The target is an RNA-binding S4 domain-containing protein from unclassified Betaproteobacteria.

Target sequence: MPEKDDPRVRLDKWLYAARFYKTRTIAAQAIESGRARVDDQRVKPSYAVKAGTRITLSKDSLVWKVEVTAVSDKRGPASEAARLYRESTESAAVREEEIAKRKAVAASAPRTSGRPTKRDRRKLHSFFEKN

Starting nanobody, numbered sequentially along the chain: QVQLVESGGGLVQAEGSLRLSCLVSGDLFGYYTLGWYRQAPGKQREFVARIYGDGTTNYADSVRGRFTISKDNSKKTLYLQMGSLQPEDTAVYYCRLRTPYDYWGQGTQVTVSS

The two are predicted to dock like this:
């Protein structure tokens, strides 16, 4: 067997080991629905991940753009998971901005049980323009 | 396990200063974004300040120019230096570590009297 110096792990196992999802099944579902992608392309849960692989994923509708720094199929403590990838400050900042926007919308939204009215949409637009 | 422990809260007069500290589990310090949030009685918890892994900072408009967030990697401690304190700053202050799973401290009470 050639090239045993290039370890690979299935994407669903890697996402579980990195603690992006609580179970391997949830990770696989995220991949199949297109919420986790490699180089912005849809892949199968069996996609072989290696160091340098670039993954874009959605967790709780928030985006993480990470580069694999180590492979593992074993889910350990959070400190071990943190060492499996890196994320740029730009990716983290975009995510924090989105969290803040969603919180502002939720705090200002009228209490309606159905579809928003035209007036409700204008209020939301005006609020976002101020922030 | 991941642990965040705040300290440094207390009672201070208006226009006074206070420094909050948050000790963070050493193995995760420096990997993720750290931040301060606060919750006044009867209000929602709100963002105060954050510091990214590379040291870049961001502040809520209500505290910009009065508060300074910083960290000391050797002590694995996040700080919030609060100046020009006003009664409106009265709240429980929480430290936060943003991983794919959020971690919060227990909070420390800051009370600003006039």

The structures and binding effects described here may be plausible, but all of them are computed and none has been measured.

## Design 1: Y31Q

With Y31Q, the nanobody is expected to be a much weaker binder than the starting sequence, our baseline. Tyr31, in CDR1, rests against the target's helical residues Ala82 and Arg83. The glutamine variant cannot be placed reliably on the target, so its contacts are unknown. In this setting, the ring may provide support that a flexible amide does not replace. The baseline is unchanged.

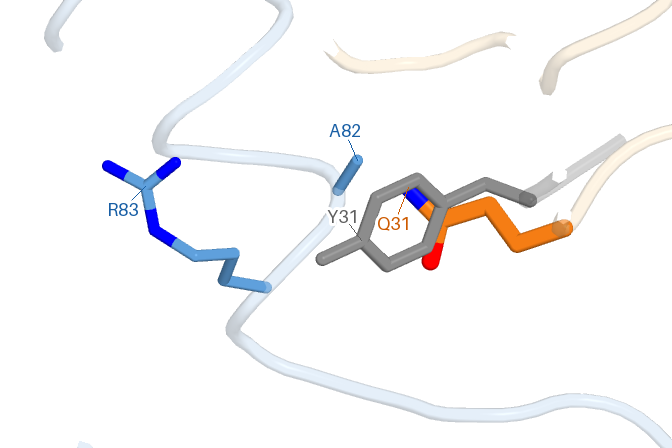
Y31Q laid onto the baseline pose near target Ala82 and Arg83, with the old side chain in gray, the new one in orange and target residues in blue. These views use one predicted model apiece and draw its polar contacts as dashes; the text goes by what most predictions agree on, which may be fewer bonds.

## Design 2: D27N + R50K

D27N + R50K makes the modelled interaction much weaker. Asp27 in CDR1 only grazes target Ser79, while Arg50 in CDR2 lies against target Glu96 and forms a salt bridge with it. Lysine keeps the charge but lacks arginine's reach and broad hydrogen-bonding tip. That could matter, though the paired substitutions and an uncertain binding position leave the cause open. Neither is kept.

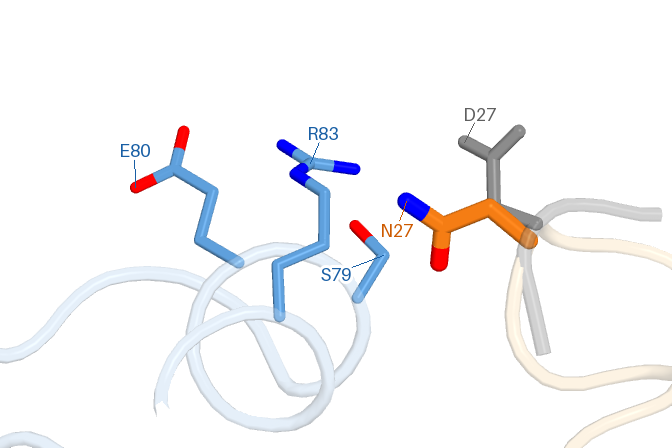
D27N laid onto the baseline pose near target Ser79, Glu80 and Arg83.

## Design 3: Y32F + T56F

The Y32F + T56F design is expected to be a far weaker binder. In CDR1, Tyr32 sits against target Ala82 and Tyr85 and hydrogen bonds to the latter. Thr56 in CDR2 just brushes target Thr89. No dependable complex emerges, and either the missing hydroxyl at 32 or the added bulk at 56 could be responsible. The baseline stands.

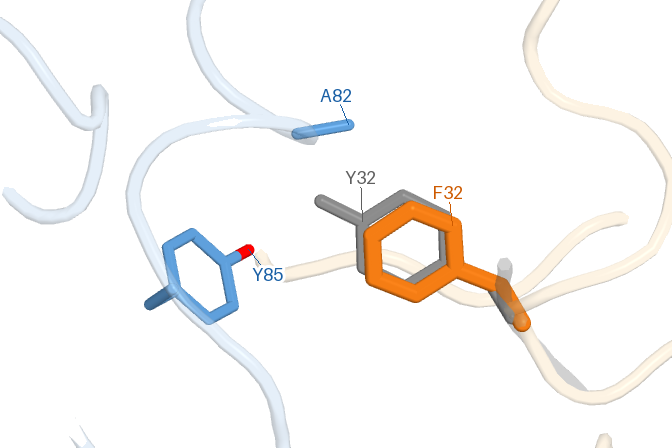
Y32F laid onto the baseline pose beside target Ala82 and Tyr85.

## Design 4: R50T + R98T

Under R50T + R98T, the modelled interaction weakens sharply. Arg50 in CDR2 and Arg98 in CDR3 both form salt bridges with Glu96, on a target helix. Threonine is short and uncharged, so this acid probably loses its partners, although the new arrangement is too uncertain to confirm that. Both arginines stay.

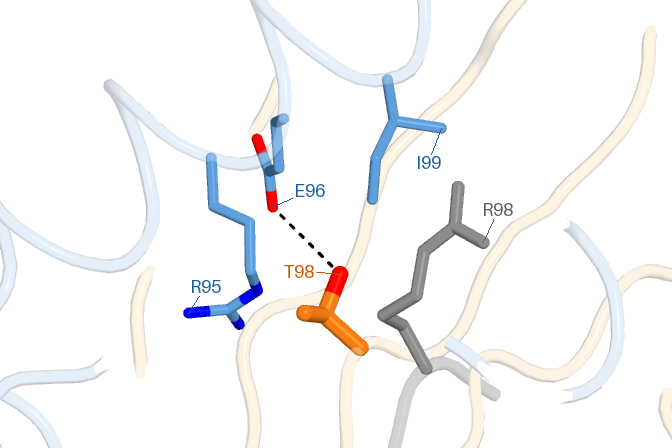
R98T with target Arg95, Glu96 and Ile99.

## Design 5: R98K + Y103S

Combining R98K + Y103S is expected to give a much weaker binder. Both positions are in CDR3, where Arg98 pairs with target Glu96 and Tyr103 lightly touches target Ala78. Lysine may not reproduce the salt bridge's geometry, or losing the ring may unsettle the loop. With no trustworthy placement, these explanations cannot be separated, and the pair is dropped.

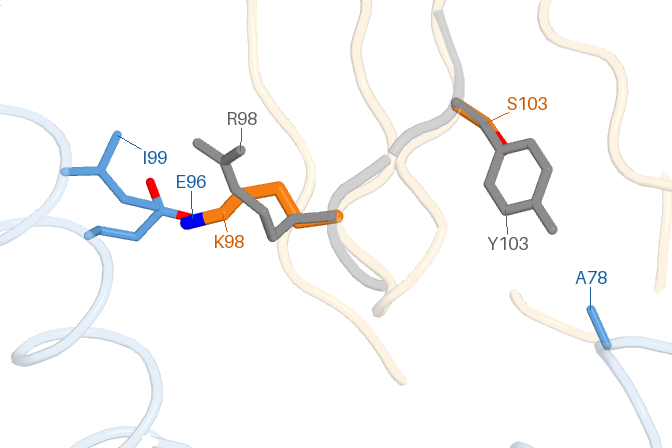
R98K + Y103S laid onto the baseline pose near target Ala78, Glu96 and Ile99.

## Design 6: P100V + Y103L

The modelled interaction gets far weaker with P100V + Y103L. Pro100 in CDR3 nestles against the target's Phe20, Lys59 and Trp64, and its backbone hydrogen bonds to Lys59. Proline suits aromatic surfaces and holds a loop in shape, which valine may do less well. However, the binder's Tyr103, at the fringe near target Ala78, also changes, and the resulting pose is unreliable. The baseline holds.

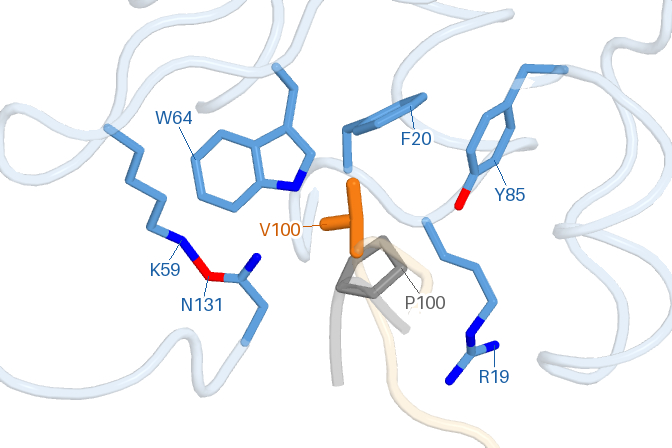
P100V with target residues including Phe20, Lys59 and Trp64.

## Design 7: Y52V + T99M

Y52V + T99M is expected to make a much weaker binder. Tyr52 in CDR2 stretches along a target helix, covering Thr89, Ala92, Ala93 and Glu96. Thr99 in CDR3 only skims target Trp64. Small alanines leave room for a ring to lie close, and valine probably cannot cover that surface. Methionine might also crowd its site, but the variant's position is too doubtful to tell. Neither substitution carries forward.

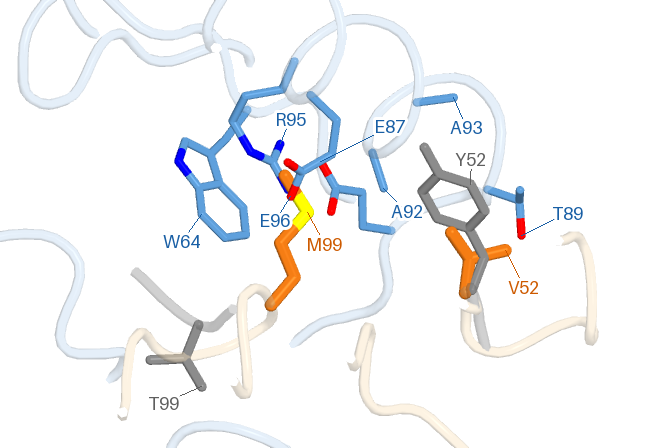
Y52V + T99M laid onto the baseline pose near target Trp64, Thr89, Ala92, Ala93 and Glu96.

## Design 8: Y101D

With Y101D, the nanobody is expected to be a much stronger binder. Tyr101 in CDR3 lies against the target's Arg19, Lys22 and Lys59, all positively charged. Aspartate gives up the lysine contacts but stays against Arg19 and forms a salt bridge with it. A negative charge appears to suit this basic patch better than a neutral ring.

Elsewhere, the binder's Tyr31 trades contact with target Ala82 for Arg86, and the binder's Pro100 loses its backbone hydrogen bond to target Lys59. This design becomes the baseline.

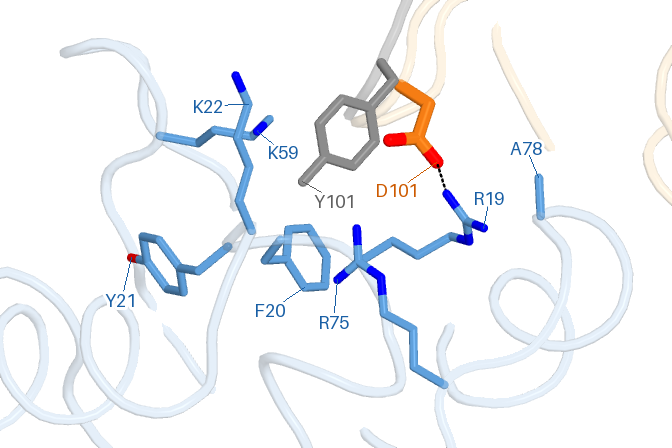
Y101D with target residues including Arg19, Lys22 and Lys59.

## Design 9: D101A + D102E

The modelled interaction gets weaker after D101A + D102E. Alanine loses the salt bridge to target Arg19, and neither new CDR3 residue keeps a lasting hold on the target. Since the binder's Asp102 only grazes target Lys130, the lost charge at 101 is the likelier cause.

The binder's Arg96 gains a salt bridge with target Glu96, but its Tyr52 loses touch with that residue and its Arg98 comes near the like-charged target Arg95. The Y101D baseline remains.

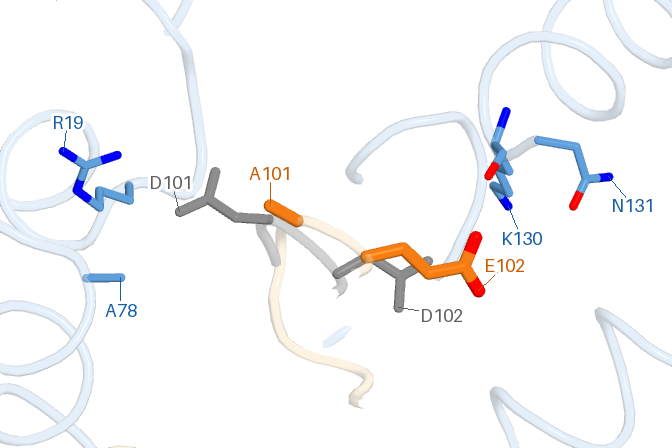
D101A + D102E with target Arg19, Ala78, Lys130 and Asn131.

## Design 10: T33V

T33V leaves the modelled interaction about the same. Thr33 in CDR1 makes only glancing contact with target Ala92 and Glu96, and so does the similarly sized valine. The hydroxyl seems to contribute little here. The baseline keeps threonine.

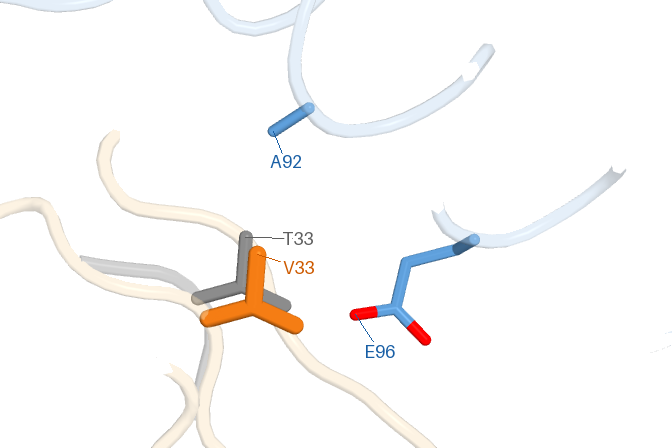
T33V beside target Ala92 and Glu96.

## Design 11: D27W + T99V

A far weaker binder is expected from D27W + T99V. In the current baseline, the binder's Asp27 forms a salt bridge with target Arg83, while its Thr99 remains at the edge of target Trp64. Tryptophan removes the charge and adds considerable bulk. That is a plausible cause, but the complex is uncertain and valine's share is unknown. Both substitutions are discarded.

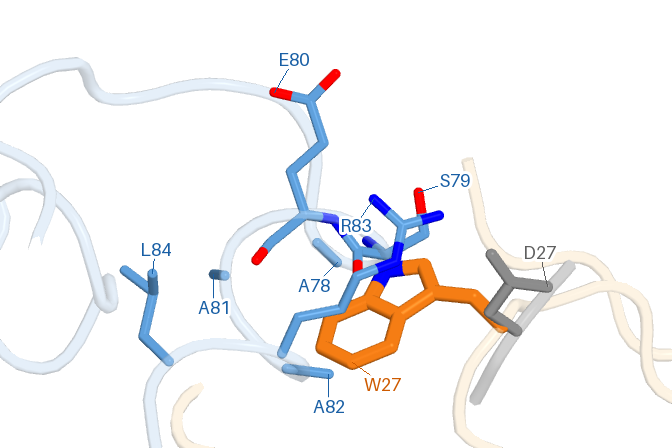
D27W laid onto the baseline pose near target Ala78 through Leu84, including Arg83.

## Design 12: T33F + D101Y

T33F + D101Y makes the modelled interaction much weaker. The binder's Phe33 presses against target Ala92 and Glu96, and its restored Tyr101 touches target Arg19 without a salt bridge. The whole nanobody shifts: its Tyr52 leaves target Glu96, its Arg96 pairs with that acid, and its Arg98 approaches target Arg95.

Design 9 shows similar rearrangements and also lacks the acid at 101, so the loss need not come from phenylalanine. The baseline stays.

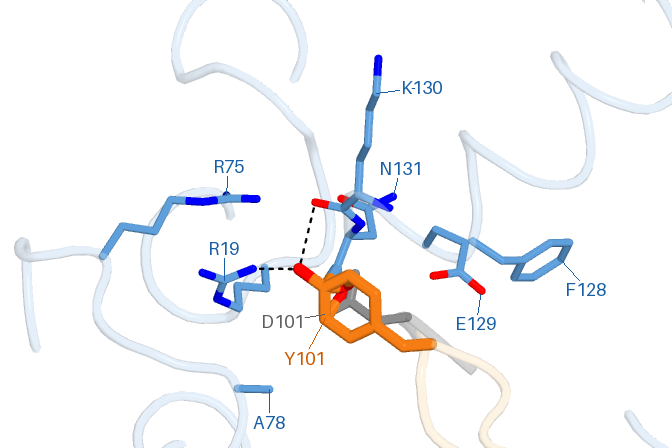
D101Y with target residues including Arg19, Arg75 and Ala78.

## Design 13: Y31Q + T33V

Together, Y31Q + T33V are expected to make a stronger binder. Gln31 keeps the tyrosine's contact with target Arg86 and adds hydrogen bonds to the target backbone at Ala82, Tyr85 and Glu87. An amide can both donate and accept hydrogen bonds, which suits the exposed backbone where this helix gives way to a loop. The binder's Val33 settles against target Glu96, and its Arg98 gains contact with target Ile99.

T33V alone makes little difference, which points to glutamine, possibly helped by valine. Yet Y31Q is predicted to weaken binding greatly in design 1, so its effect evidently depends on Asp101, Val33 or both. Both substitutions join Y101D in the new baseline.

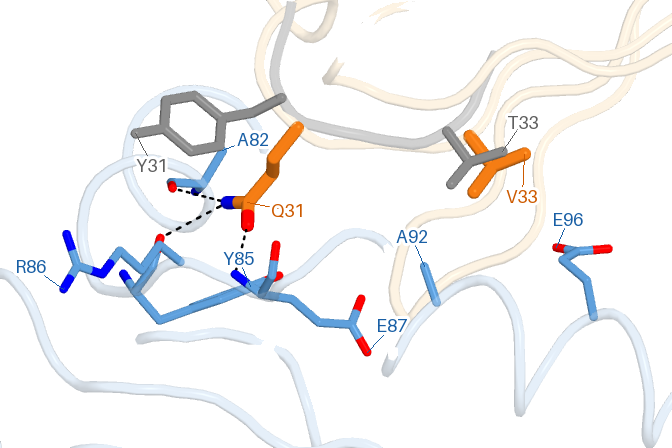
Y31Q + T33V with target Ala82, Tyr85, Arg86, Glu87, Ala92 and Glu96.

## Design 14: D101E

The modelled interaction is essentially unchanged by D101E. The longer glutamate keeps the salt bridge with target Arg19 and forms another with target Arg75, while the binder's Arg98 draws closer to target Glu96. The contacts do not explain why this brings no gain, but charge seems to matter more than length here. Aspartate stays.

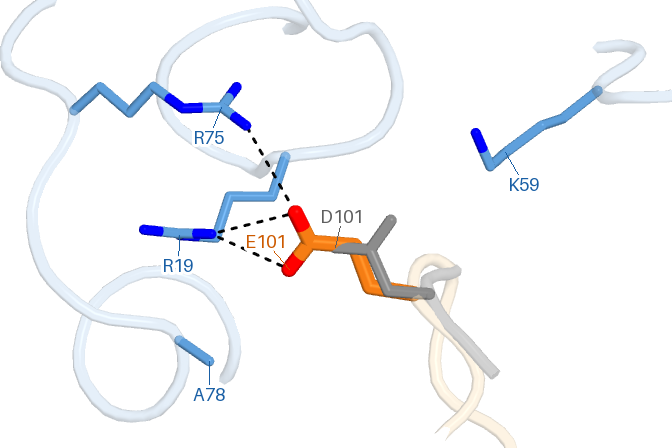
D101E with target Arg19, Lys59, Arg75 and Ala78.

## Design 15: R98Y + P100R

With R98Y + P100R, the design is expected to be a much weaker binder. The nanobody adopts a different pose. Its residue 98 leaves target Glu96 and Ile99 for Pro7. Its residue 100 leaves target Phe20, Lys59 and Trp64 to lie against Gly52 and Thr69, with a salt bridge to Glu67 and a backbone hydrogen bond to Thr69. These contacts apparently cannot make up for the original site, and neither substitution is kept.

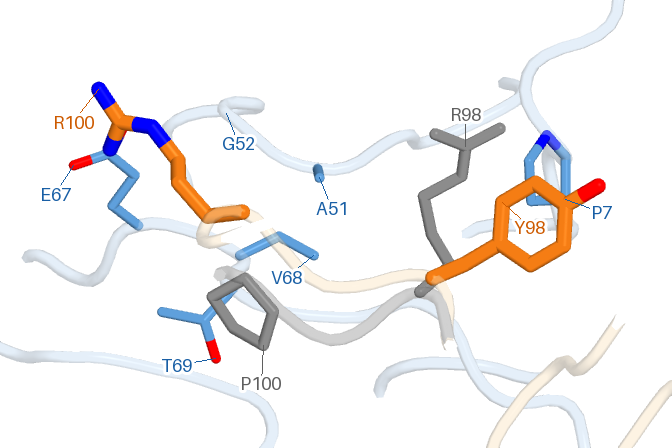
R98Y + P100R with the baseline binder laid onto the new pose, near target Pro7, Gly52, Glu67 and Thr69.

## What the predictions favor

The best overall is design 13, carrying Y31Q + T33V + Y101D. Its interface is modelled with confidence, and it is expected to be a much stronger binder than the starting nanobody.

Final sequence: QVQLVESGGGLVQAEGSLRLSCLVSGDLFGQYVLGWYRQAPGKQREFVARIYGDGTTNYADSVRGRFTISKDNSKKTLYLQMGSLQPEDTAVYYCRLRTPDDYWGQGTQVTVSS

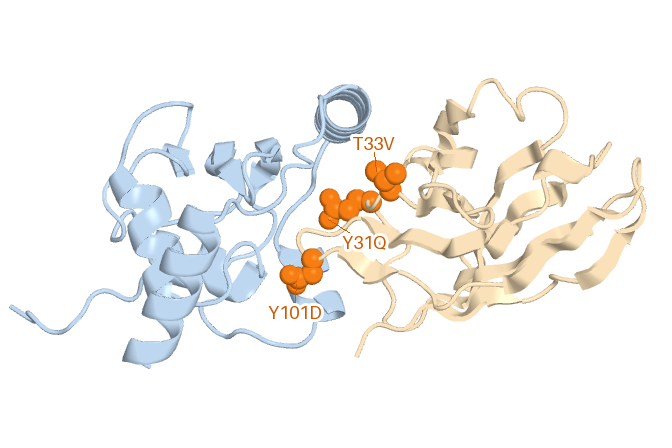
The final complex, with the target in pale blue, the binder in pale orange and the side chains that differ from the start as orange spheres.

The clearest predicted preference is for an acid at binder position 101, either aspartate or glutamate, facing target Arg19. With Asp101 and Val33 present, the predictions also favor glutamine at 31, bonding to the target backbone at Ala82, Tyr85 and Glu87. A small side chain is enough at 33.

The rest of the modelled interface relies on the binder's Arg50 and Arg98 at target Glu96, Tyr52 along the Thr89 to Glu96 helix, Asp54 bonding to Thr89, Leu28 against Ala78, Tyr32 against Ala82 and Tyr85, and Pro100 against Phe20, Lys59 and Trp64.

The predictions argue against neutralizing position 101 or replacing those arginines, the tyrosines, the proline or Asp27, even with close chemical relatives. That evidence comes mostly from paired substitutions with uncertain poses, so it favors keeping these residues without showing that each is essential.